Nanobody design against a Clostridium DUF3658 protein

The target was a DUF3658 domain-containing protein from Clostridium, possibly a single domain of it, and the binder was a 121-residue nanobody. All structures and binding outcomes here were computed, and none came from an experiment.

Target sequence: MDFERYSSLMALWEKLKRENSNIRVYEDNQVKSAHIDYFDDMILCYTCKKFMHSVRIIGEVIGKAESYVSDTFIFWRVTELIRNGKISCRGNLGLMRELEIKKNNR

Starting nanobody: QVQLQESGGGLVQAGGSLRLSCAASGRIFSFSTTGWYRQAPGKERELVATISSDGSTNYADSVRGRFTIARDNAKNTVYLQMNSLNPEDTAVYYCNAELYLELFDIPIQYWGQGTQVTVSS

Structure prediction before any mutation:
Amino acid sequence: MDFERYSSLMALWEKLKRENSNIRVYEDNQVKSAHIDYFDDMILCYTCKKFMHSVRIIGEVIGKAESYVSDTFIFWRVTELIRNGKISCRGNLGLMRELEIKKNNR
Amino acid sequence: QVQLQESGGGLVQAGGSLRLSCAASGRIFSFSTTGWYRQAPGKERELVATISSDGSTNYADSVRGRFTIARDNAKNTVYLQMNSLNPEDTAVYYCNAELYLELFDIPIQYWGQGTQVTVSS
């Protein structure tokens, strides 16, 4: 996926956040409305208290989710959890694939 | 964690059939290319069959026409029906799911522990 498409998706999701708008998820063979942070608890559940590569966490969330969710959306939520102080990150900013994250103690 | 668990292996006479199953701990087969690989003693692991998320299948030449891969998304399970088995099919069979992360341009692979298939002459 190129950066321009990711940036456009991120802008859309930031708009939904500002508007406090719901997203649509597929669960129990039904399409349901959910808050934009629907996957955050799952991300936190799979994020350890020691640093791990973020792509592994993202893969676990996608592989275990009941509905399709893109790696772009999950990564955006990871960045929100970092901004909100729930997750710490480290790594080379030029090598996004090597980004490591850990769950904070609080 | 995503976990894959194979079953259905065992001992069978040449010409016989077996059906292998691979159960996932989530819906990963709906979003990935999944398949079966095998490794005979002293050999490298080789592809047997794959099924993509859109249902397209691919088979190694050595098994084409004898083996069939199928997926049941409701049960989070992939199957390998193996017919007309011969002793050269003896191997440990591994289930694999490859989840492609588009943003990162990287494949994430999940492997089962393997199930032994032994074909006697």

Residues are numbered sequentially along each chain, without an antibody numbering scheme. The site centred on the target's helical stretch from Ser54 to Lys64 and the loop after it. Beside these lay a largely nonpolar patch, where Val55 and Ile58 joined Phe75 and Met96, with Met1, Tyr6, Asp71, Thr72 and Arg97 nearby. The starting nanobody laid CDR3 across the helix and this patch, while CDR1 and the first framework residues met the end of the helix and the loop. Each trial began from the best design so far, the parent.

1. With Leu99→Ile and Leu101→Pro in CDR3, predicted binding came out far weaker than for the parent. Leu99 had rested on target Gly59 and Ile62, and Leu101 on target Val55, Ile58 and Asp71. The variant could not be placed reliably. Proline restricts the backbone and isoleucine branches close to it, so either might have spoiled the loop's fit against the helix.

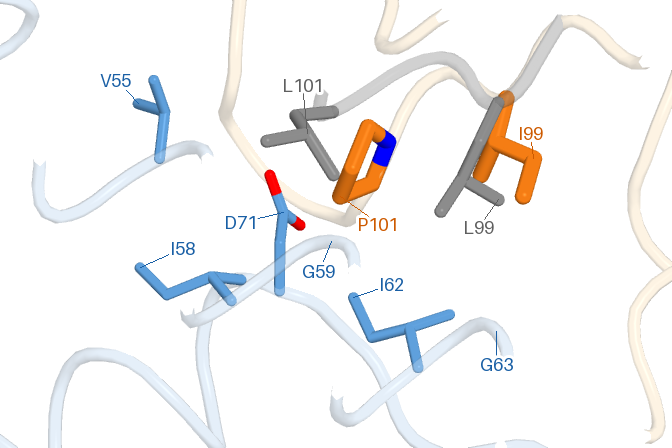
Leu99→Ile and Leu101→Pro overlaid on the parent's pose, with old side chains gray, new ones orange, and target residues including Val55, Ile58 and Ile62 blue. Each close-up shows one of several predicted models, with close polar atoms joined by dashes; only those that persist from model to model count as bonds in the text.

2. With Phe31→Arg in CDR1 and Ile106→Val in CDR3 in place, the target was predicted to be engaged better than by the parent. Phe31 had lain against target Ser67 and Tyr68. Arginine kept Tyr68, reached Ile62 and hydrogen-bonded to the backbone of target Val69, as suits a long side chain tipped with donors. Val106 leaned on target Arg97, where isoleucine had made no steady contact. Either edit could have helped, and both were carried forward.

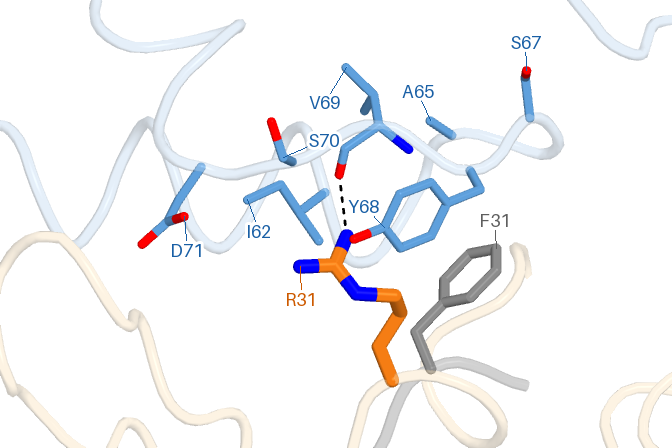
Phe31→Arg beside target Ile62, Ser67, Tyr68 and Val69.

3. Once Leu101→Lys and Tyr110→Glu were made in CDR3, the binder was expected to grip far more loosely than the parent. No dependable complex emerged. Lysine would have brought a charge against target Val55 and Ile58, and glutamate might have been repelled by target Glu60, which Tyr110 had only grazed.

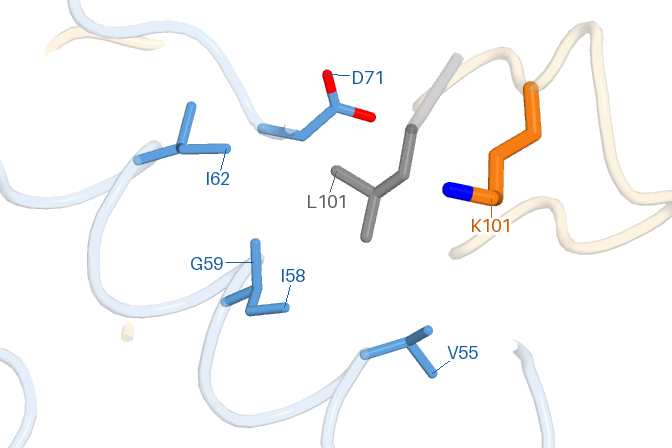
Leu101→Lys overlaid on the parent's pose, near target Val55, Ile58 and Asp71.

4. With Arg31→Thr and Tyr110→Glu, computed binding was far weaker than for the parent. The binder's position became uncertain, so its new contacts could not be read. Threonine was probably too short to reproduce arginine's hydrogen bond to target Val69, but the acid at position 110 was again a suspect.

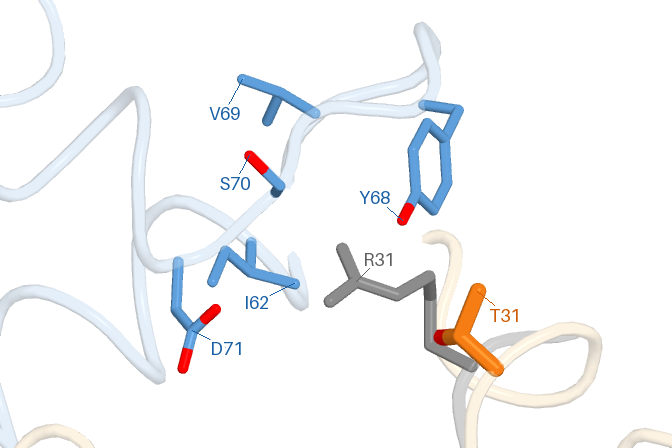
Arg31→Thr overlaid on the parent's pose, near target Ile62, Tyr68 and Val69.

5. With Phe104→His in place in CDR3, the modelled binder engaged the target worse than the parent did. Phenylalanine had nestled among target Val55, Ile58, Phe75, Met96 and Arg97, and histidine kept only Val55 and Arg97. Binder Leu101 also left target Val55, and binder Glu102 came close to the like-charged target Asp71. This lone edit suggested that a smaller, more polar ring suited the nonpolar patch poorly.

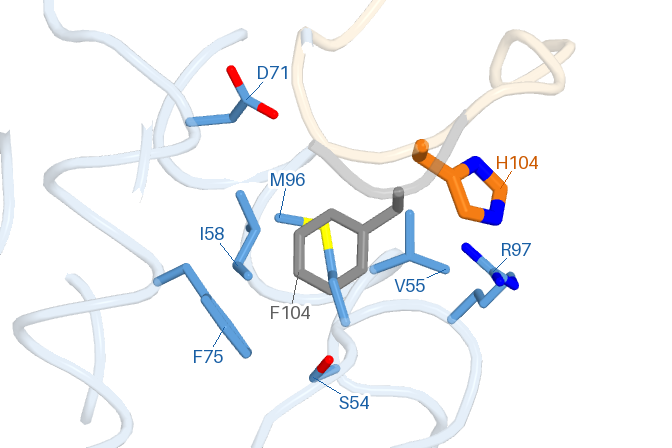
Phe104→His among target Val55, Ile58, Phe75, Met96 and Arg97.

6. Once Arg31→Ser and Tyr110→Asn were made, the predicted grip was far looser than the parent's. There was no trustworthy arrangement to inspect. Since asparagine is neutral, this pair of positions could suffer without any added negative charge. Losing arginine's reach to the target loop, the tyrosine ring, or both may have been enough.

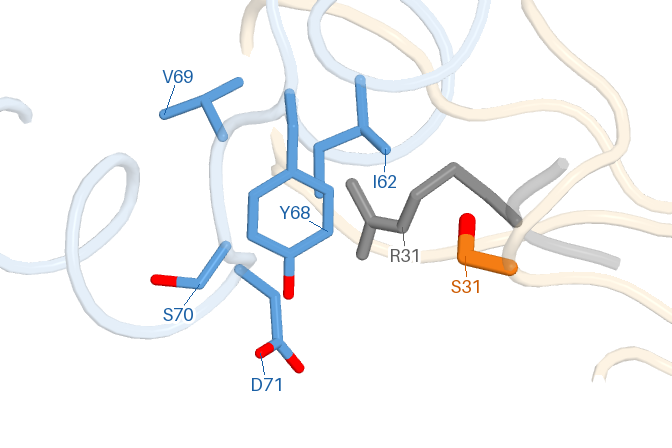
Arg31→Ser overlaid on the parent's pose, near target Ile62, Tyr68 and Val69.

7. With Ser53→Arg in CDR2 and Ile108→Leu in CDR3, predicted binding came out stronger than for the parent. Position 53 had no steady target contact before or after, and Leu108 sat on target Val55 as isoleucine had. Elsewhere, binder Gln1 gained a backbone hydrogen bond with target Lys64, and binder Arg31 traded its bond to the backbone of target Val69 for bonds to those of Ala65 and Glu66. Contacts at the edited positions did not explain the gain. Both edits were kept.

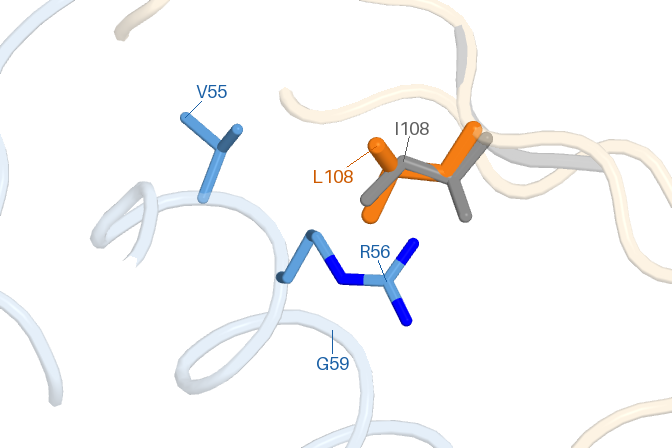
Ile108→Leu beside target Val55, Arg56 and Gly59.

8. With Leu101→Asn and Glu102→Tyr in place, predicted engagement was far worse than the parent's. The variant found no reliable seat. Asparagine would have offered a polar amide to target Val55 and Ile58. Glu102 had bonded to target Met1 and Asp71 through its backbone, which tyrosine could also do in principle, though its bulk might have disturbed the loop.

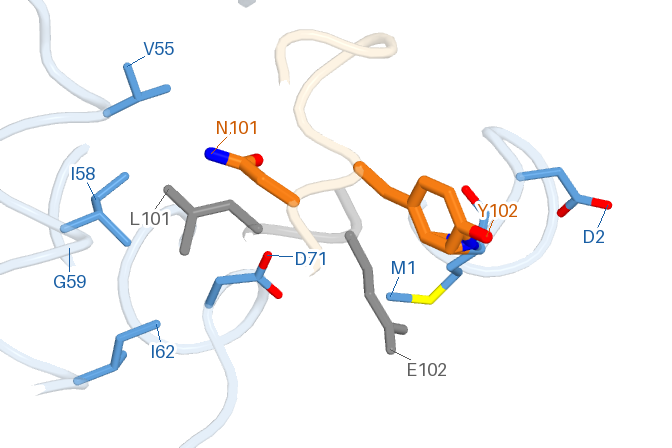
Leu101→Asn and Glu102→Tyr near target Met1, Val55, Ile58 and Asp71.

9. Once Leu101→Val and Tyr110→Met were made, the binder was expected to hold the target far more loosely than the parent. Both replacements were nonpolar, yet the complex was poorly defined. Valine may have been too short to span target Val55, Ile58 and Asp71 as leucine had, although the loss of Tyr110 could also have been responsible.

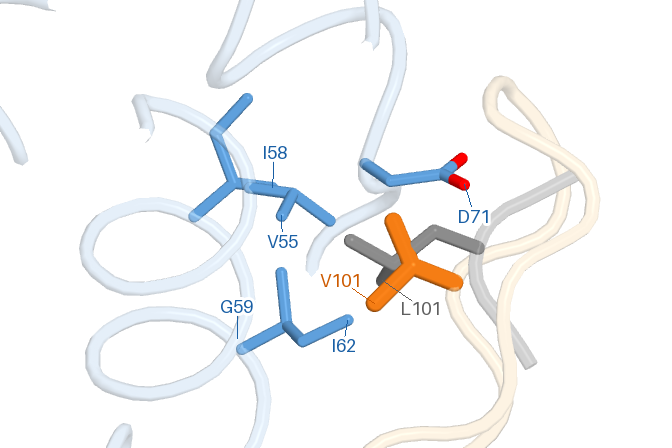
Leu101→Val near target Val55, Ile58 and Asp71.

10. With Phe29→Val in CDR1, computed binding came out stronger than for the parent. Neither side chain touched the target steadily, and the only contact change was the loss of the hydrogen bond between binder Gln1 and target Lys64. The contacts did not account for the improvement, though an effect on CDR1's shape was possible. Val29 was carried forward.

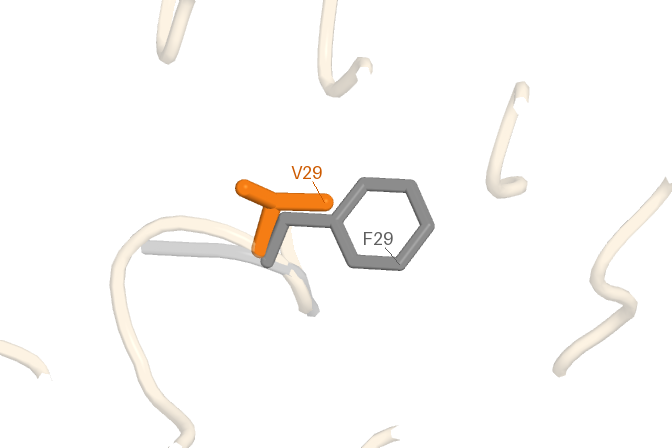
Phe29→Val, with no target residue close enough to be drawn.

11. With Phe104→Tyr and Asp105→Glu in place in CDR3, the target was predicted to be engaged worse than by the parent. Tyr104 lost target Ile58, Phe75 and Met96, perhaps because its hydroxyl was unwelcome there. Glu105 formed a salt bridge with target Arg97 in place of a backbone hydrogen bond, but binder Val106 left that arginine. Binder Val2 and Leu101 also lost packing, and Glu102 again approached target Asp71. The salt bridge apparently could not offset these changes.

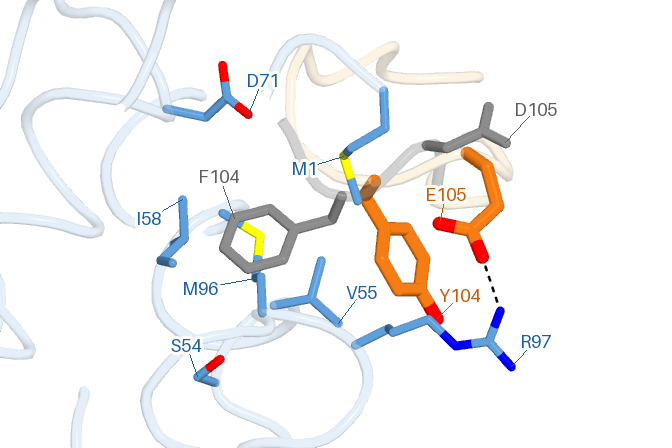
Phe104→Tyr and Asp105→Glu near target Val55, Ile58, Met96 and Arg97.

12. Once Leu103→Phe and Phe104→Leu were made, the modelled grip was far looser than the parent's. Phe103 kept target Tyr6, Thr72 and Met96 and added packing on Met1 and Asp71, but lost Phe75. Leu104 reached only target Val55 and Arg97, and binder Val2, Ile28 and Arg31 lost packing around target Gly63 and Tyr68. The swap preserved composition, so the placement of each shape seemed to matter beyond hydrophobicity alone.

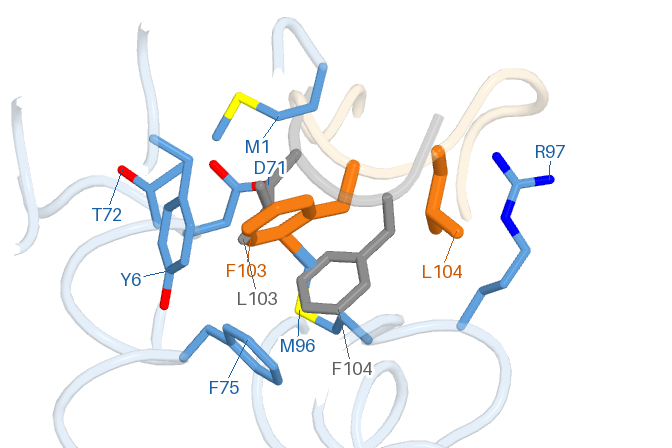
Leu103→Phe and Phe104→Leu near target Tyr6, Thr72, Phe75 and Met96.

13. With Leu101→Arg, predicted binding came out far weaker than for the parent. No credible bound orientation remained, and this time no second edit shared the blame. Although target Asp71 offered an opposite charge, the surface at Val55 and Ile58 probably could not accommodate a long, charged side chain in place of leucine.

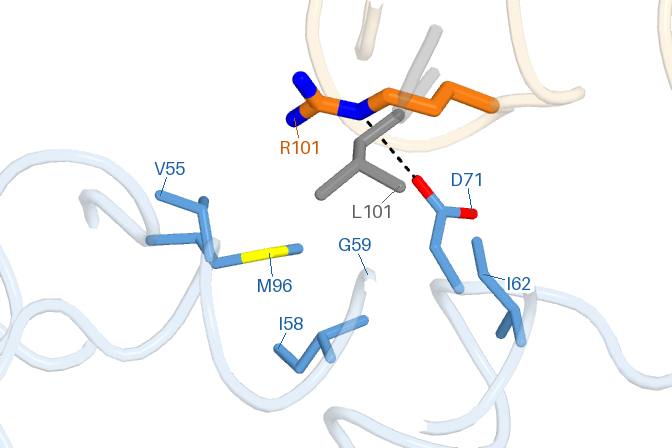
Leu101→Arg near target Val55, Ile58, Asp71 and Met96.

14. With Ile28→Val in CDR1 and Phe104→Asn in place, computed engagement was far worse than the parent's. Val28 still touched target Gly63 but lost the backbone hydrogen bond to it. Asn104 retained only target Val55, and binder Asp105 and Val106 both let go of target Arg97. Withdrawal from the nonpolar patch matched the other replacements of Phe104, though the CDR1 edit may have added to the cost.

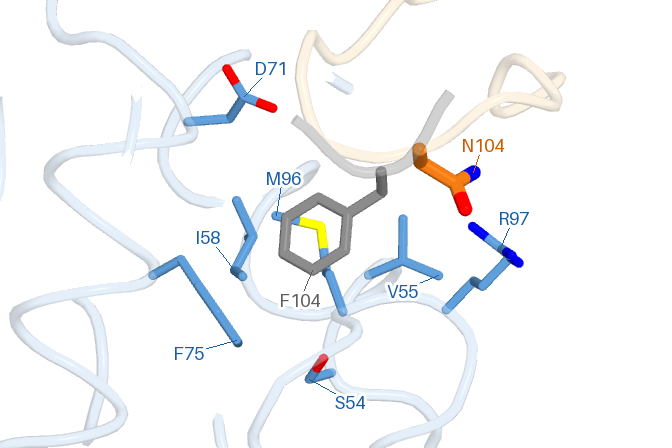
Phe104→Asn near target Val55, Ile58, Phe75, Met96 and Arg97.

15. Once Ser52→Ala in CDR2 and Pro107→Ser in CDR3 were made, the binder was predicted to grip more tightly than the parent. Neither position contacted the target steadily, before or after. Binder Val106 gained packing on target Val55, while Asp105 lost its backbone hydrogen bond to target Arg97. Removing proline may have let CDR3 settle differently, but the edits were not tested separately. Both were kept.

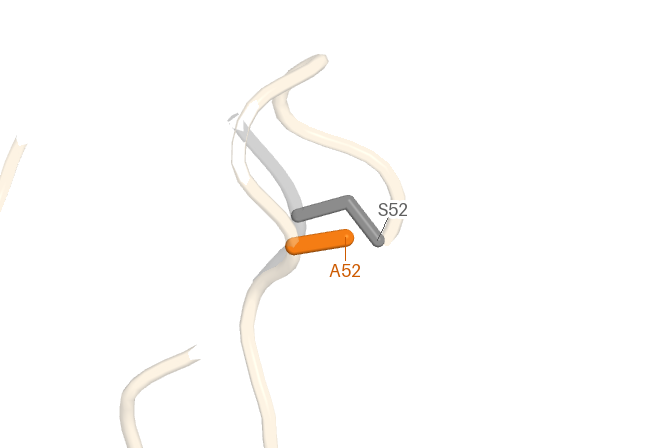
Ser52→Ala, with no target residue near enough to be shown.

16. With Arg27→Lys in CDR1 and Leu108→Phe, modelled binding came out far weaker than for the parent. Arg27 had packed against target Glu66 and formed a salt bridge with it, while Leu108 had rested on target Val55. The variant's placement was unreliable. Lysine kept the charge but may have lacked arginine's geometry, or phenylalanine may have crowded the helix.

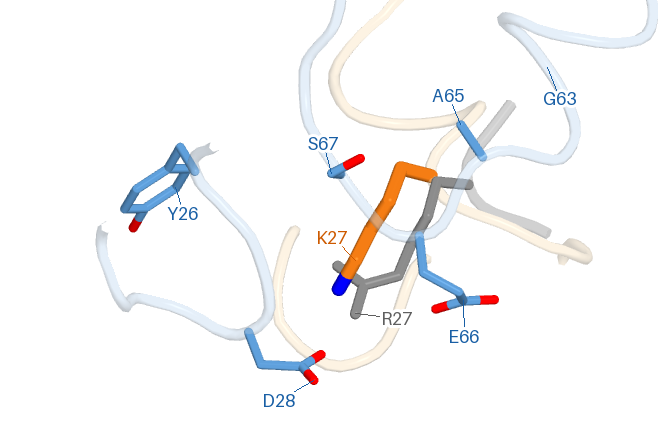
Arg27→Lys near target Gly63, Ala65, Glu66 and Ser67.

17. With Asp105→Glu and Val106→Asn in place, the target was predicted to be engaged worse than by the parent. Asp105 had only brushed target Arg97, whereas glutamate lay against target Met1 and hydrogen-bonded to its backbone. Asn106, however, lost valine's contacts with target Val55 and Arg97, and binder Glu102 drew near target Asp71. The lost packing and possible repulsion plausibly outweighed the new bond.

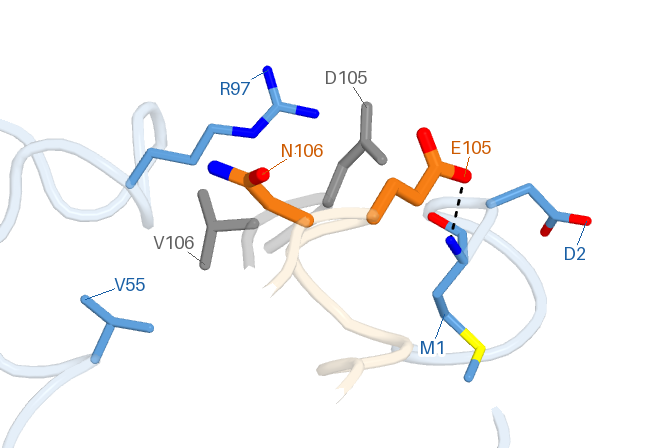
Asp105→Glu and Val106→Asn near target Met1, Asp2, Val55 and Arg97.

The best design came from trial 15 and carried Phe29→Val, Phe31→Arg, Ser52→Ala, Ser53→Arg, Ile106→Val, Pro107→Ser and Ile108→Leu. It was predicted to bind far better than the starting nanobody, and its interface was modelled with confidence.

Final nanobody: QVQLQESGGGLVQAGGSLRLSCAASGRIVSRSTTGWYRQAPGKERELVATIARDGSTNYADSVRGRFTIARDNAKNTVYLQMNSLNPEDTAVYYCNAELYLELFDVSLQYWGQGTQVTVSS

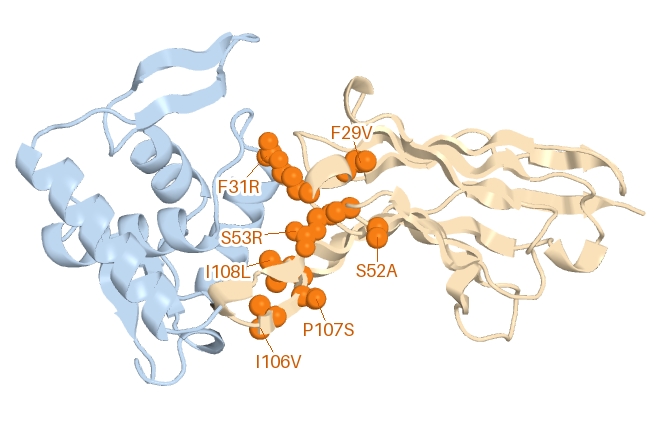
The final complex, with the target pale blue, the binder pale orange and the side chains that differ from the start as orange spheres.

The predictions favored a closely fitted nonpolar CDR3. The clearest cases, each tested by a single edit, were binder Leu101 against target Val55 and Asp71, and binder Phe104, whose every replacement lost target Ile58, Phe75 and Met96. Around them, on the evidence of paired edits only, the favored residues were Leu99 over target Gly59 and Ile62, Leu103 against target Tyr6 and Phe75, and the aliphatic Val106 and Leu108 on target Val55.

In CDR1, the favored design had backbone hydrogen bonds from Arg27 and Ile28 to target Gly63, Arg27 paired with target Glu66, and Arg31 donating hydrogen bonds to the target backbone. Binder Tyr110 seemed safest left alone despite its slight contact, since every variant that changed it fared far worse, though always with a second edit.

The predictions argued against charge at binder position 101, smaller or more polar residues at 104, and new polar contacts bought at the expense of packing. Binder Glu102 nearing target Asp71 was a recurring warning sign, though not a demonstrated cause. The predicted gains came from the edges of the interface and from positions without steady contact, with binder residues 99 to 104 left intact.